Student: The target is cysteine proteinase inhibitor 8 from Striga asiatica, and the binder is an antibody Fv. Residues are numbered sequentially along each chain shown.
Target sequence: MSCCGSSSSCSVGSSGRVPWKPILKPRDSKVVGFGKFAASEYSKTMASNNEYLDFKSVTQGATRQVGSRLYVWIEIRARDLGHGGSTDRWRMDLYEEGGEKYLTSATKINN
Starting binder: VH: QVQLVESGPALVKPTQTLTLTCSFSGFSLSSDGYNDSWIRQPPGKALEWLALIENNDYKSYSSSLKTRLTISKDTSKSQVVLTMTNMDPVDTATYYCARLPSSFAIDDDDGDLWGRGTLVTVSS VL: QPVLTQPPSASGTPGQRVTISCSGSSSNSGRPLVSWYQQVPGTAPKLLIYGDSERPSGVPDRFSGSKSATSASLAISGLQSEDEADYYCAARGPRYQHPIVFGGGTKLTVL

Folding the sequences together gives this model.
Amino acid sequence: MSCCGSSSSCSVGSSGRVPWKPILKPRDSKVVGFGKFAASEYSKTMASNNEYLDFKSVTQGATRQVGSRLYVWIEIRARDLGHGGSTDRWRMDLYEEGGEKYLTSATKINN
Amino acid sequence: QVQLVESGPALVKPTQTLTLTCSFSGFSLSSDGYNDSWIRQPPGKALEWLALIENNDYKSYSSSLKTRLTISKDTSKSQVVLTMTNMDPVDTATYYCARLPSSFAIDDDDGDLWGRGTLVTVSS
Amino acid sequence: QPVLTQPPSASGTPGQRVTISCSGSSSNSGRPLVSWYQQVPGTAPKLLIYGDSERPSGVPDRFSGSKSATSASLAISGLQSEDEADYYCAARGPRYQHPIVFGGGTKLTVL
């Protein structure tokens, strides 16, 4: 018997999909910690290009737990101290596993 | 039935602008966590990603080709359009459109979806 | 030059385990996530692995992915004749301006 949508004992989301969970409290200290990590890690990586992000806030994001790995995407506001000092929005993708965080992507949102 | 179909010219002369359209049909799913990409493959050669667009109109381009590429989306027509300027015989390839899980967000409801590809030959 | 290097070919006999490597971003960016695609000649590619090790619905569990700091591997256990195809890794490129890079592809021959 395949999983039915009305049964409380059915395995919901059983076939290869773990949904994203929206971040409801962007100012929560753990979420802010993800933002600070992402800005700091980007800055360390891009120091040779004189790119330094001064983290301001998280505006939105979501998380997705897959086994031991927590995937996170967040939109942050950050100021590029090396190039004109404007505050821009950045999309940051990262994951946390084994107590360590890894920045997987950082993209300035140009609008 | 969710379907992607590429359309555009099969033959283009050097220096002309190529316009390719990807038409979506039967698609009704939430699209958060996906992108719509164009990928090409010269005969017998590797895949090369060209451009993507996300539902929020975020766009990204291959760095080596970005001065020649423009991607846009018309949600009312369920279409994504790629324009590539100054075509050259080395651009001869099969061009695919695809709806892929975003490389920055991991949400794979139904996996990937590809059109069957359209061969574009650039020849004088 | 491409950022992701794959061996141009690989081979195995039915029932064996084969691995295909995907090495080496030259970039100082974060830890990009790796996907693997299968392409049977004359057809469009199909996603096998995303997020380094996750399988979409419908992909058999004999396909598995793993990643270290600078390289990734696709493993195919219980090799079957229908696994004969081209295999591509894909990942974010070395800079945040080129979000998707394909490896050069590996032609897998069975027998």
């Amino acid at each position: 018997m395949s999983c039915c949508g009305s049964s409380s004992s059915c395995s919901v989301g059983s076939s290869g999909r773990v949904p994203w969970k929206p971040i409801l409290k962007p100012r929560d200290s753990k979420v802010v910690g993800f933002g600070k990590f992402a800005a700091s890690e980007y800055s360390k990586t891009m120091a040779s290009n004189n790119e330094y992000l001064d983290f301001k806030s998280v505006t939105q994001g979501a998380t997705r737990q897959v086994g031991s790995r927590l995937y996170v995407w967040i939109e942050i506001r950050a100021r590029d101290l090396g190039h004109g000092g404007s505050t821009d929005r950045w999309r940051m993708d990262l994951y946390e596993e084994g107590g360590e965080k890894y920045l997987t992507s950082a993209t300035k949102i140009n609008n | 039935q969710v379907q992607l179909v590429e359309s555009g010219p099969a033959l283009v002369k050097p220096t002309q602008t190529l316009t390719l359209t990807c038409s979506f049909s039967g698609f009704s799913l939430s699209s958060d966590g996906y992108n719509d990409s164009w990928i090409r493959q010269p005969p017998g050669k590797a895949l090369e990603w060209l451009a993507l667009i996300e539902n929020n109109d975020y766009k990204s381009y291959s760095s080596s080709l970005k001065t020649r590429l423009t991607i846009s989306k018309d949600t009312s027509k369920s279409q994504v359009v790629l324009t590539m300027t100054n075509m050259d015989p080395v651009d001869t390839a099969t061009y695919y459109c695809a709806r892929l899980p975003s490389s920055f967000a991991i949400d794979d409801d139904d996996g990937d979806l590809w059109g069957r590809g359209t061969l574009v030959t650039v020849s004088s | 030059q491409p950022v992701l290097t794959q061996p141009p070919s690989a081979s195995g006999t039915p029932g064996q385990r084969v691995t295909i490597s995907c090495s080496g971003s030259s970039s100082n960016s974060g830890r990009p996530l790796v996907s693997w695609y299968q392409q049977v000649p004359g057809t469009a590619p199909k996603l096998l692995i995303y997020g380094d090790s996750e399988r979409p619905s419908g992909v058999p569990d004999r396909f598995s992915g793993s990643k270290s700091a600078t390289s990734a591997s696709l493993a195919i256990s219980g090799l079957q004749s229908e696994d004969e195809a081209d295999y591509y890794c894909a990942a974010r490129g070395p800079r945040y301006q080129h979000p998707i890079v394909f490896g050069g592809g590996t032609k897998l021959t069975v027998l």
The structures, and the direction of every binding change, come from computation; no experiment has confirmed them. Take light-chain P94V first. Pro94 sits in CDR-L3 with no steady target contact. Would you expect P94V to help this binder engage the target?

Tutor: No, engagement is predicted to be unaffected, so the starting design remains the working design. Val94 only grazes target Thr45. The modelled pose shifts, and light-chain Tyr96 loses its packing on target Ser105 and Ala106. Valine is a small side chain, and it probably gains too little there to matter.

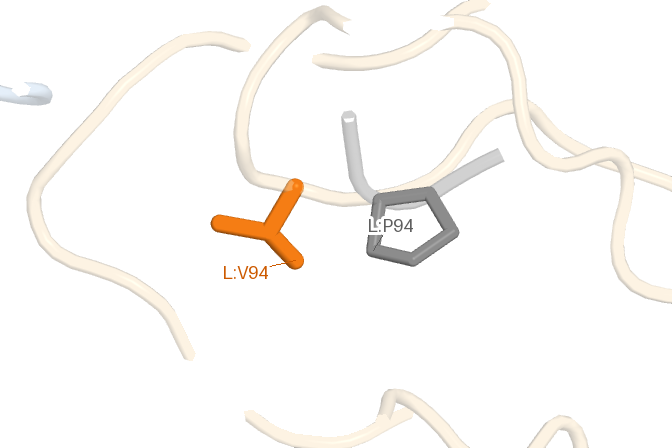
Light-chain P94V, with the old side chain gray and the new one orange; no target residue (blue in these views) is close enough to be drawn. Here and below, any dashes link polar atoms that lie close in one sampled model; the discussion ignores those that don't recur across predictions.

Student: Next is light-chain G30S, in CDR-L1. Gly30 only brushes target Leu103. I'm worried G30S might wreck binding. Should I be?

Tutor: No, it is predicted to leave binding alone, and the working design stays as it was. Ser30 lightly touches target Glu41, Thr45 and Leu103. Elsewhere, light-chain Tyr96 gains contacts with Thr45, Leu103 and Thr104, while light-chain Arg92 loses its hydrogen bond to Ser105. Those changes may roughly offset each other.

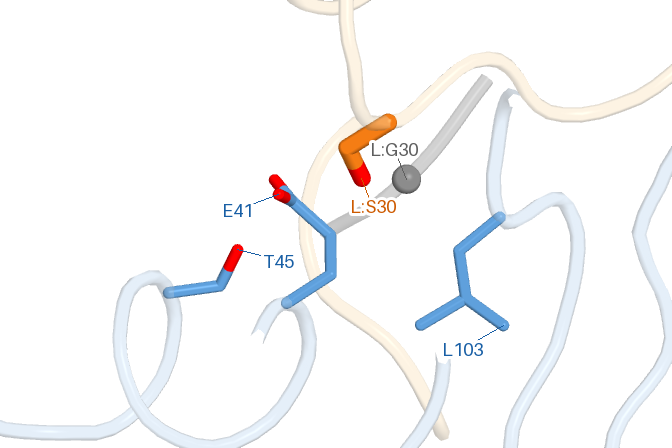
Light-chain G30S beside target Glu41, Thr45 and Leu103.

Student: Now light-chain Y96R. In the working design, Tyr96 of CDR-L3 packs on target Tyr42, Ser105 and Ala106. With Y96R, is binding to the target tightened or loosened?

Tutor: Seemingly neither, by prediction, so the mutation isn't carried forward. The pose shifts and Arg96 packs on target Thr107 instead. Heavy-chain Tyr58 loses its own packing on Thr107, and light-chain Arg92 its hydrogen bond to Ser105. Arginine's long side chain may recover some of the contact that the aromatic ring gave up.

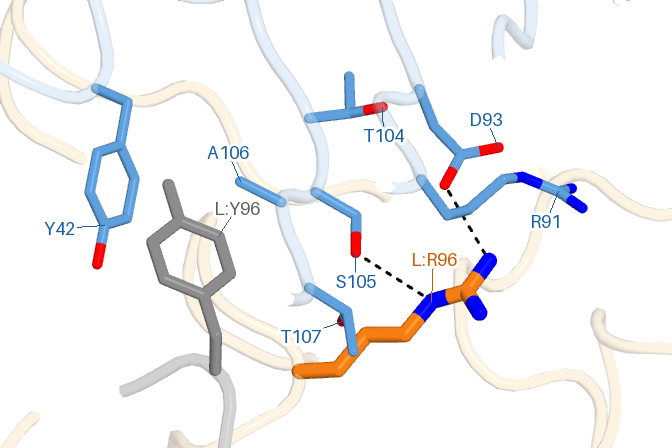
Light-chain Y96R near target Tyr42, Arg91, Asp93, Thr104, Ser105, Ala106 and Thr107.

Student: Here is a double mutant: heavy-chain A105W with light-chain Y96V. Ala105, in CDR-H3, packs on target Trp20; Tyr96 has the contacts I just listed. Does A105W/Y96V undermine what the working design already does well against the target?

Tutor: No, it is predicted to keep pace, without displacing the working design. Trp105 packs on target Trp20, Trp73 and Arg91, and in the shifted pose heavy-chain Asp108 forms a salt bridge with Arg17. Val96 merely grazes Tyr42. The large aromatic Trp105 may be making up for the small Val96, though the pair can't show either effect alone.

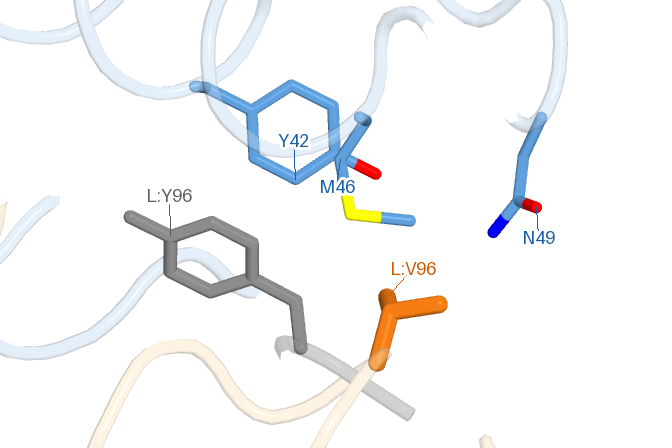
Light-chain Y96V, with the old binder laid onto the new pose, near target Tyr42, Met46 and Asn49.

Student: Four light-chain mutations together: R31E/E54V/S57D/Y96L. Arg31, in CDR-L1, packs on target Tyr102 and shares a backbone hydrogen bond with Leu103. Glu54, in CDR-L2, has a salt bridge with Arg64 and packs on Val66. Ser57 has no steady contact, and Tyr96 is as before. Does R31E/E54V/S57D/Y96L weaken or strengthen binding to the target?

Tutor: It weakens it, by a large predicted margin, and the working design is kept. The model can't place this mutant reliably, so no new contacts can be read. One plausible factor is that E54V removes the negative charge facing target Arg64, but four mutations at once leave the blame unassigned.

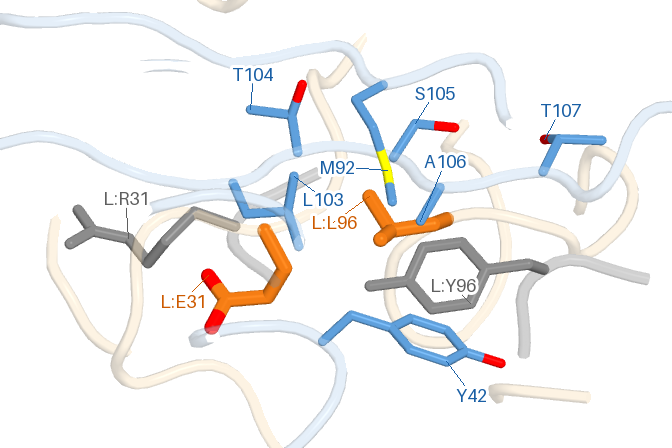
Light-chain Y96L and R31E, laid onto the earlier design's pose, near target Tyr42, Met92, Leu103, Thr104, Ser105, Ala106 and Thr107.

Student: Then heavy-chain I106Y with light-chain E54Y. Ile106, in CDR-H3, uses its backbone to hydrogen-bond target Trp20; Glu54 still holds the salt bridge with Arg64. Might the I106Y/E54Y mutant be expected to bind the target more poorly?

Tutor: Yes, poorer binding is expected, so the working design doesn't change. Again the modelled pose is too uncertain to yield contacts. Tyrosine is uncharged and can't replace Glu54's salt bridge, which may contribute, but the bulkier Tyr106 could be responsible too.

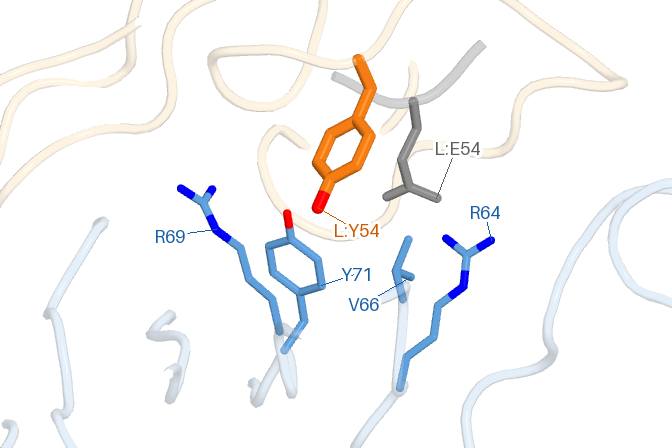
Light-chain E54Y near target Arg64, Val66, Arg69 and Tyr71.

Student: Back to light-chain Tyr96, still packed on target Tyr42, Ser105 and Ala106, with Y96Q alone. Would you expect Y96Q to help this binder engage the target?

Tutor: No, engagement is predicted to be about the same, and Tyr96 stays. Gln96 lightly touches target Ala106, Thr107 and Lys108 in a shifted pose, and light-chain Arg92 loses its hydrogen bond to Ser105. The contacts look thinner, yet the prediction doesn't fall, and they don't explain why.

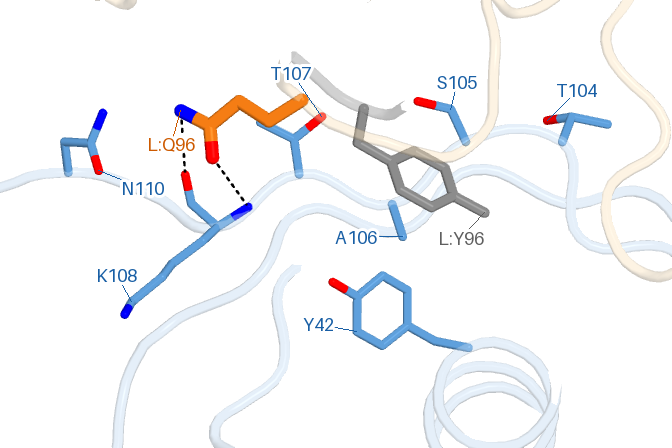
Light-chain Y96Q near target Tyr42, Thr104, Ser105, Ala106, Thr107, Lys108 and Asn110.

Student: Heavy-chain I106V is a milder change at a position we've seen. Ile106 offers the backbone hydrogen bond to target Trp20. I'm worried I106V might wreck binding. Should I be?

Tutor: No, it is predicted to enhance it, and I106V is carried forward. Oddly, Val106 has no steady target contact. The pose shifts: light-chain Tyr96 gains packing on target Thr45, while heavy-chain Tyr58 loses Thr107 and light-chain Arg92 loses its hydrogen bond to Ser105. The contacts listed don't account for the gain.

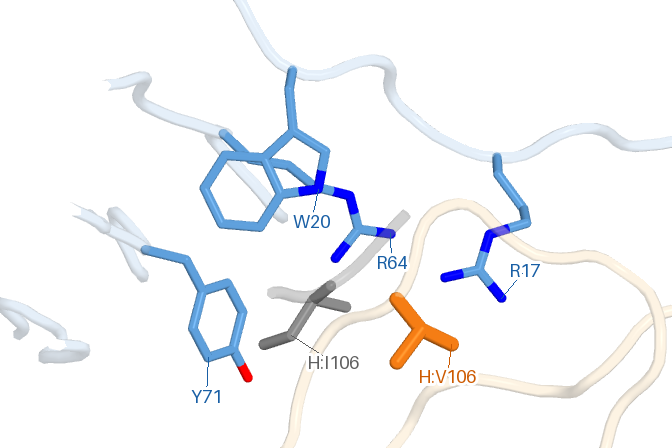
Heavy-chain I106V near target Arg17, Trp20, Arg64 and Tyr71.

Student: With Val106 in place, consider its neighbor: heavy-chain D107L. Asp107 lightly touches target Arg17 and Trp20. With D107L, is binding to the target tightened or loosened?

Tutor: Neither, as far as the prediction shows, so Asp107 is retained. Leu107 makes no steady contact. Heavy-chain Ser103 gains a hydrogen bond to target Asp93, and light-chain Arg95 one to the backbone of Ala106, while light-chain Tyr96 loses its packing on Ser105. Asp107's touch was light, so there was probably little to lose.

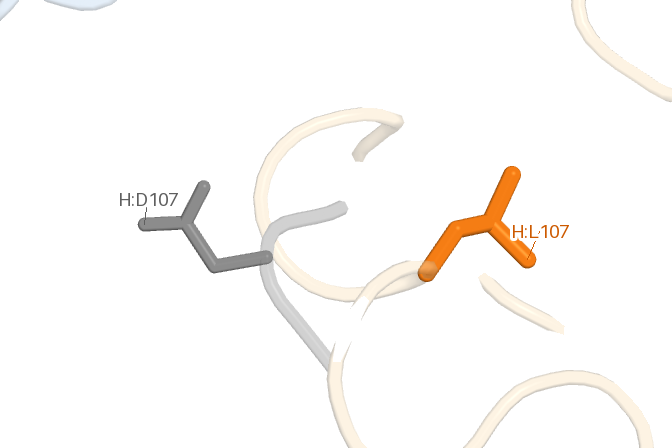
Heavy-chain D107L, with the old binder laid onto the new pose; no target residue is close enough to be drawn.

Student: Light-chain G51N, in CDR-L2, is next. Gly51 makes a backbone hydrogen bond to target Tyr71. Does G51N undermine what the working design already does well against the target?

Tutor: No, it is predicted to keep pace, but it isn't adopted. Asn51 packs on Tyr71 in place of the hydrogen bond. With the pose shifted, heavy-chain Tyr58 packs on target Thr107, Ser103 hydrogen-bonds Asp93 and Phe104 packs on Arg91. Those extra contacts bring no predicted gain, and the model doesn't show why.

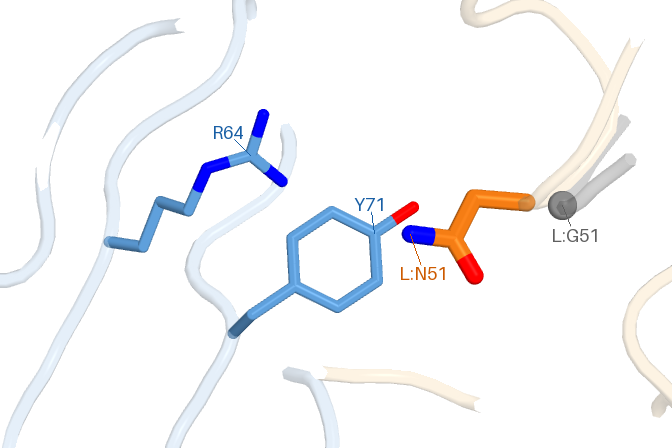
Light-chain G51N near target Arg64 and Tyr71.

Student: Now light-chain Y96F/Q97R, both in CDR-L3. In the present working design, Tyr96 packs on target Tyr42, Thr45, Leu103, Thr104 and Ser105; Gln97 touches nothing steadily. Does Y96F/Q97R weaken or strengthen binding to the target?

Tutor: It strengthens it, by prediction, and both mutations join I106V in the working design. Phe96 keeps all five contacts and adds Ala106, while Arg97 packs on Met46. Phenylalanine keeps the aromatic ring without the polar hydroxyl, which may suit this packing, but the two mutations' shares can't be separated.

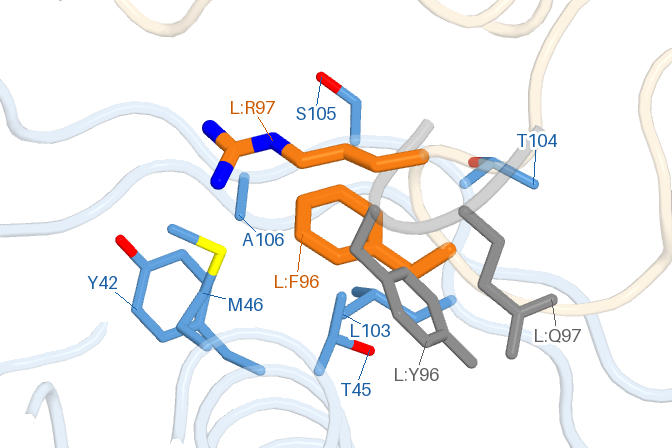
Light-chain Y96F and Q97R, with the old binder laid onto the new pose, near target Tyr42, Thr45, Met46, Leu103, Thr104, Ser105 and Ala106.

Student: Heavy-chain S102H is in CDR-H3, where Ser102 lightly touches target Thr104 and Ser105. Might the S102H mutant be expected to bind the target more poorly?

Tutor: No; binding is predicted to be similar, and Ser102 remains. His102 makes the same light contacts with the same two residues, so the larger ring seems to find nothing new to hold.

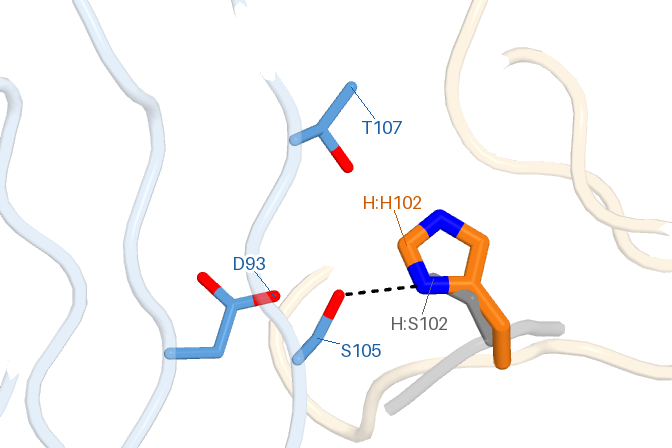
Heavy-chain S102H near target Asp93, Ser105 and Thr107.

Student: Another light-chain set: R31Y/Y50I/S57N/P94K. Arg31 now makes a backbone hydrogen bond to target Tyr95, framework Tyr50 hydrogen-bonds Arg17, Ser57 has no steady contact and Pro94 lightly touches Tyr102. Would you expect R31Y/Y50I/S57N/P94K to help this binder engage the target?

Tutor: No, engagement is predicted to be unchanged, and none of the four is kept. Tyr31 and Ile50 lose steady contact, Asn57 grazes target Gly13 and Ser14, and Lys94 packs on Tyr102. Isoleucine can't hydrogen-bond through its side chain as tyrosine can, so the new Lys94 packing may offset that loss.

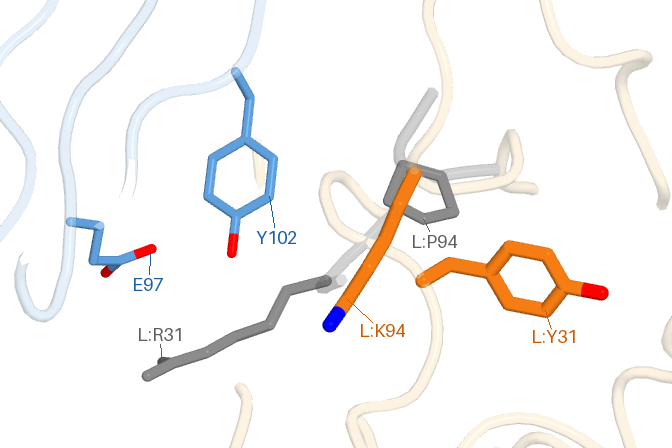
Light-chain R31Y and P94K near target Glu97 and Tyr102.

Student: Next come heavy-chain N56S/D110Y with light-chain P94V/H98Q. Asn56, in CDR-H2, lightly touches target Ala106 and Thr107. Asp110, in CDR-H3, has a salt bridge with Arg17. Pro94 lightly touches Tyr102, and His98 touches nothing steadily. I'm worried N56S/D110Y/P94V/H98Q might wreck binding. Should I be?

Tutor: No, it is predicted to improve binding, and all four mutations are carried forward. Ser56, Tyr110 and Gln98 make no steady contact, but Val94 packs on Tyr102 and heavy-chain Asp32 gains packing on Thr107. Nonpolar Val94 against an aromatic ring may help, though no single mutation can be credited.

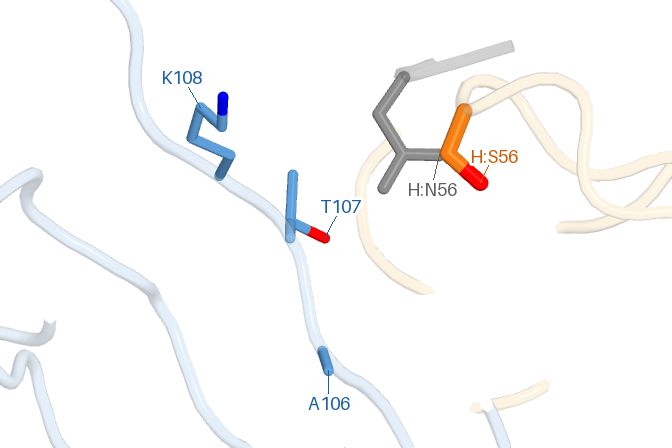
Heavy-chain N56S near target Ala106, Thr107 and Lys108.

Student: Where does that leave the working design?

Tutor: It is the overall best, predicted to bind far better than the starting design.
Final binder: VH: QVQLVESGPALVKPTQTLTLTCSFSGFSLSSDGYNDSWIRQPPGKALEWLALIENSDYKSYSSSLKTRLTISKDTSKSQVVLTMTNMDPVDTATYYCARLPSSFAVDDDYGDLWGRGTLVTVSS VL: QPVLTQPPSASGTPGQRVTISCSGSSSNSGRPLVSWYQQVPGTAPKLLIYGDSERPSGVPDRFSGSKSATSASLAISGLQSEDEADYYCAARGVRFRQPIVFGGGTKLTVL

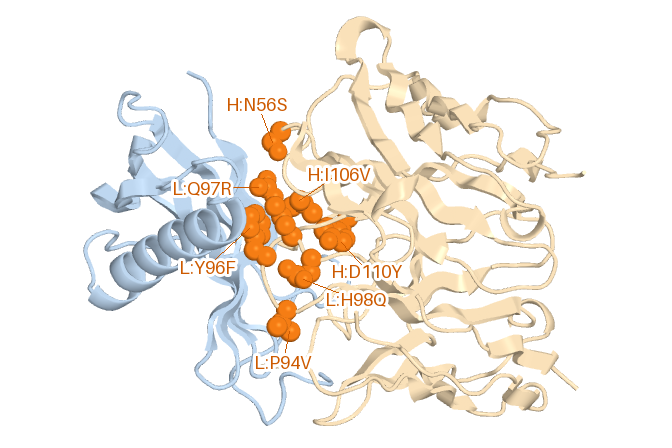
The whole final complex, with the target pale blue, the binder pale orange and the side chains that differ from the start as orange spheres.

Student: So what does this target want from a binder?

Tutor: The predictions favor an aromatic residue at light-chain 96, in contact with target Tyr42, Thr45 and the stretch from Leu103 to Ala106. Phe96 arrived in an improved pair, so its own share is unproven, and Arg96 and Gln96 each held level with Tyr96 in the starting design. Beside it, Arg97 reaches Met46 and Val94 packs on Tyr102, though P94V alone made no predicted difference at the start.

The target's arginines favor acids on light-chain CDR-L2: Glu54 pairs with Arg64 and Asp52 with Arg69. Both mutants lacking Glu54 were predicted to be worse, always with other mutations present, so replacing it looks risky rather than proven harmful. Asp52 was never varied. Not every salt bridge is essential, since Asp110 was lost within an improved mutant.

On heavy-chain CDR-H3, Ser103, Phe104 and Ala105 meet Asp93, Tyr71, Trp20 and Arg91. Ala105 tolerated tryptophan, at least alongside Y96V. At 106, valine is favored over isoleucine, and tyrosine appeared only in a poorer mutant.

What to avoid, with due doubt, is giving up Glu54's charge or putting an acid at light-chain 31, which was seen only in the mutant that fell furthest. And a new contact alone isn't a reason to expect tighter binding: several mutants gained contacts without any predicted benefit.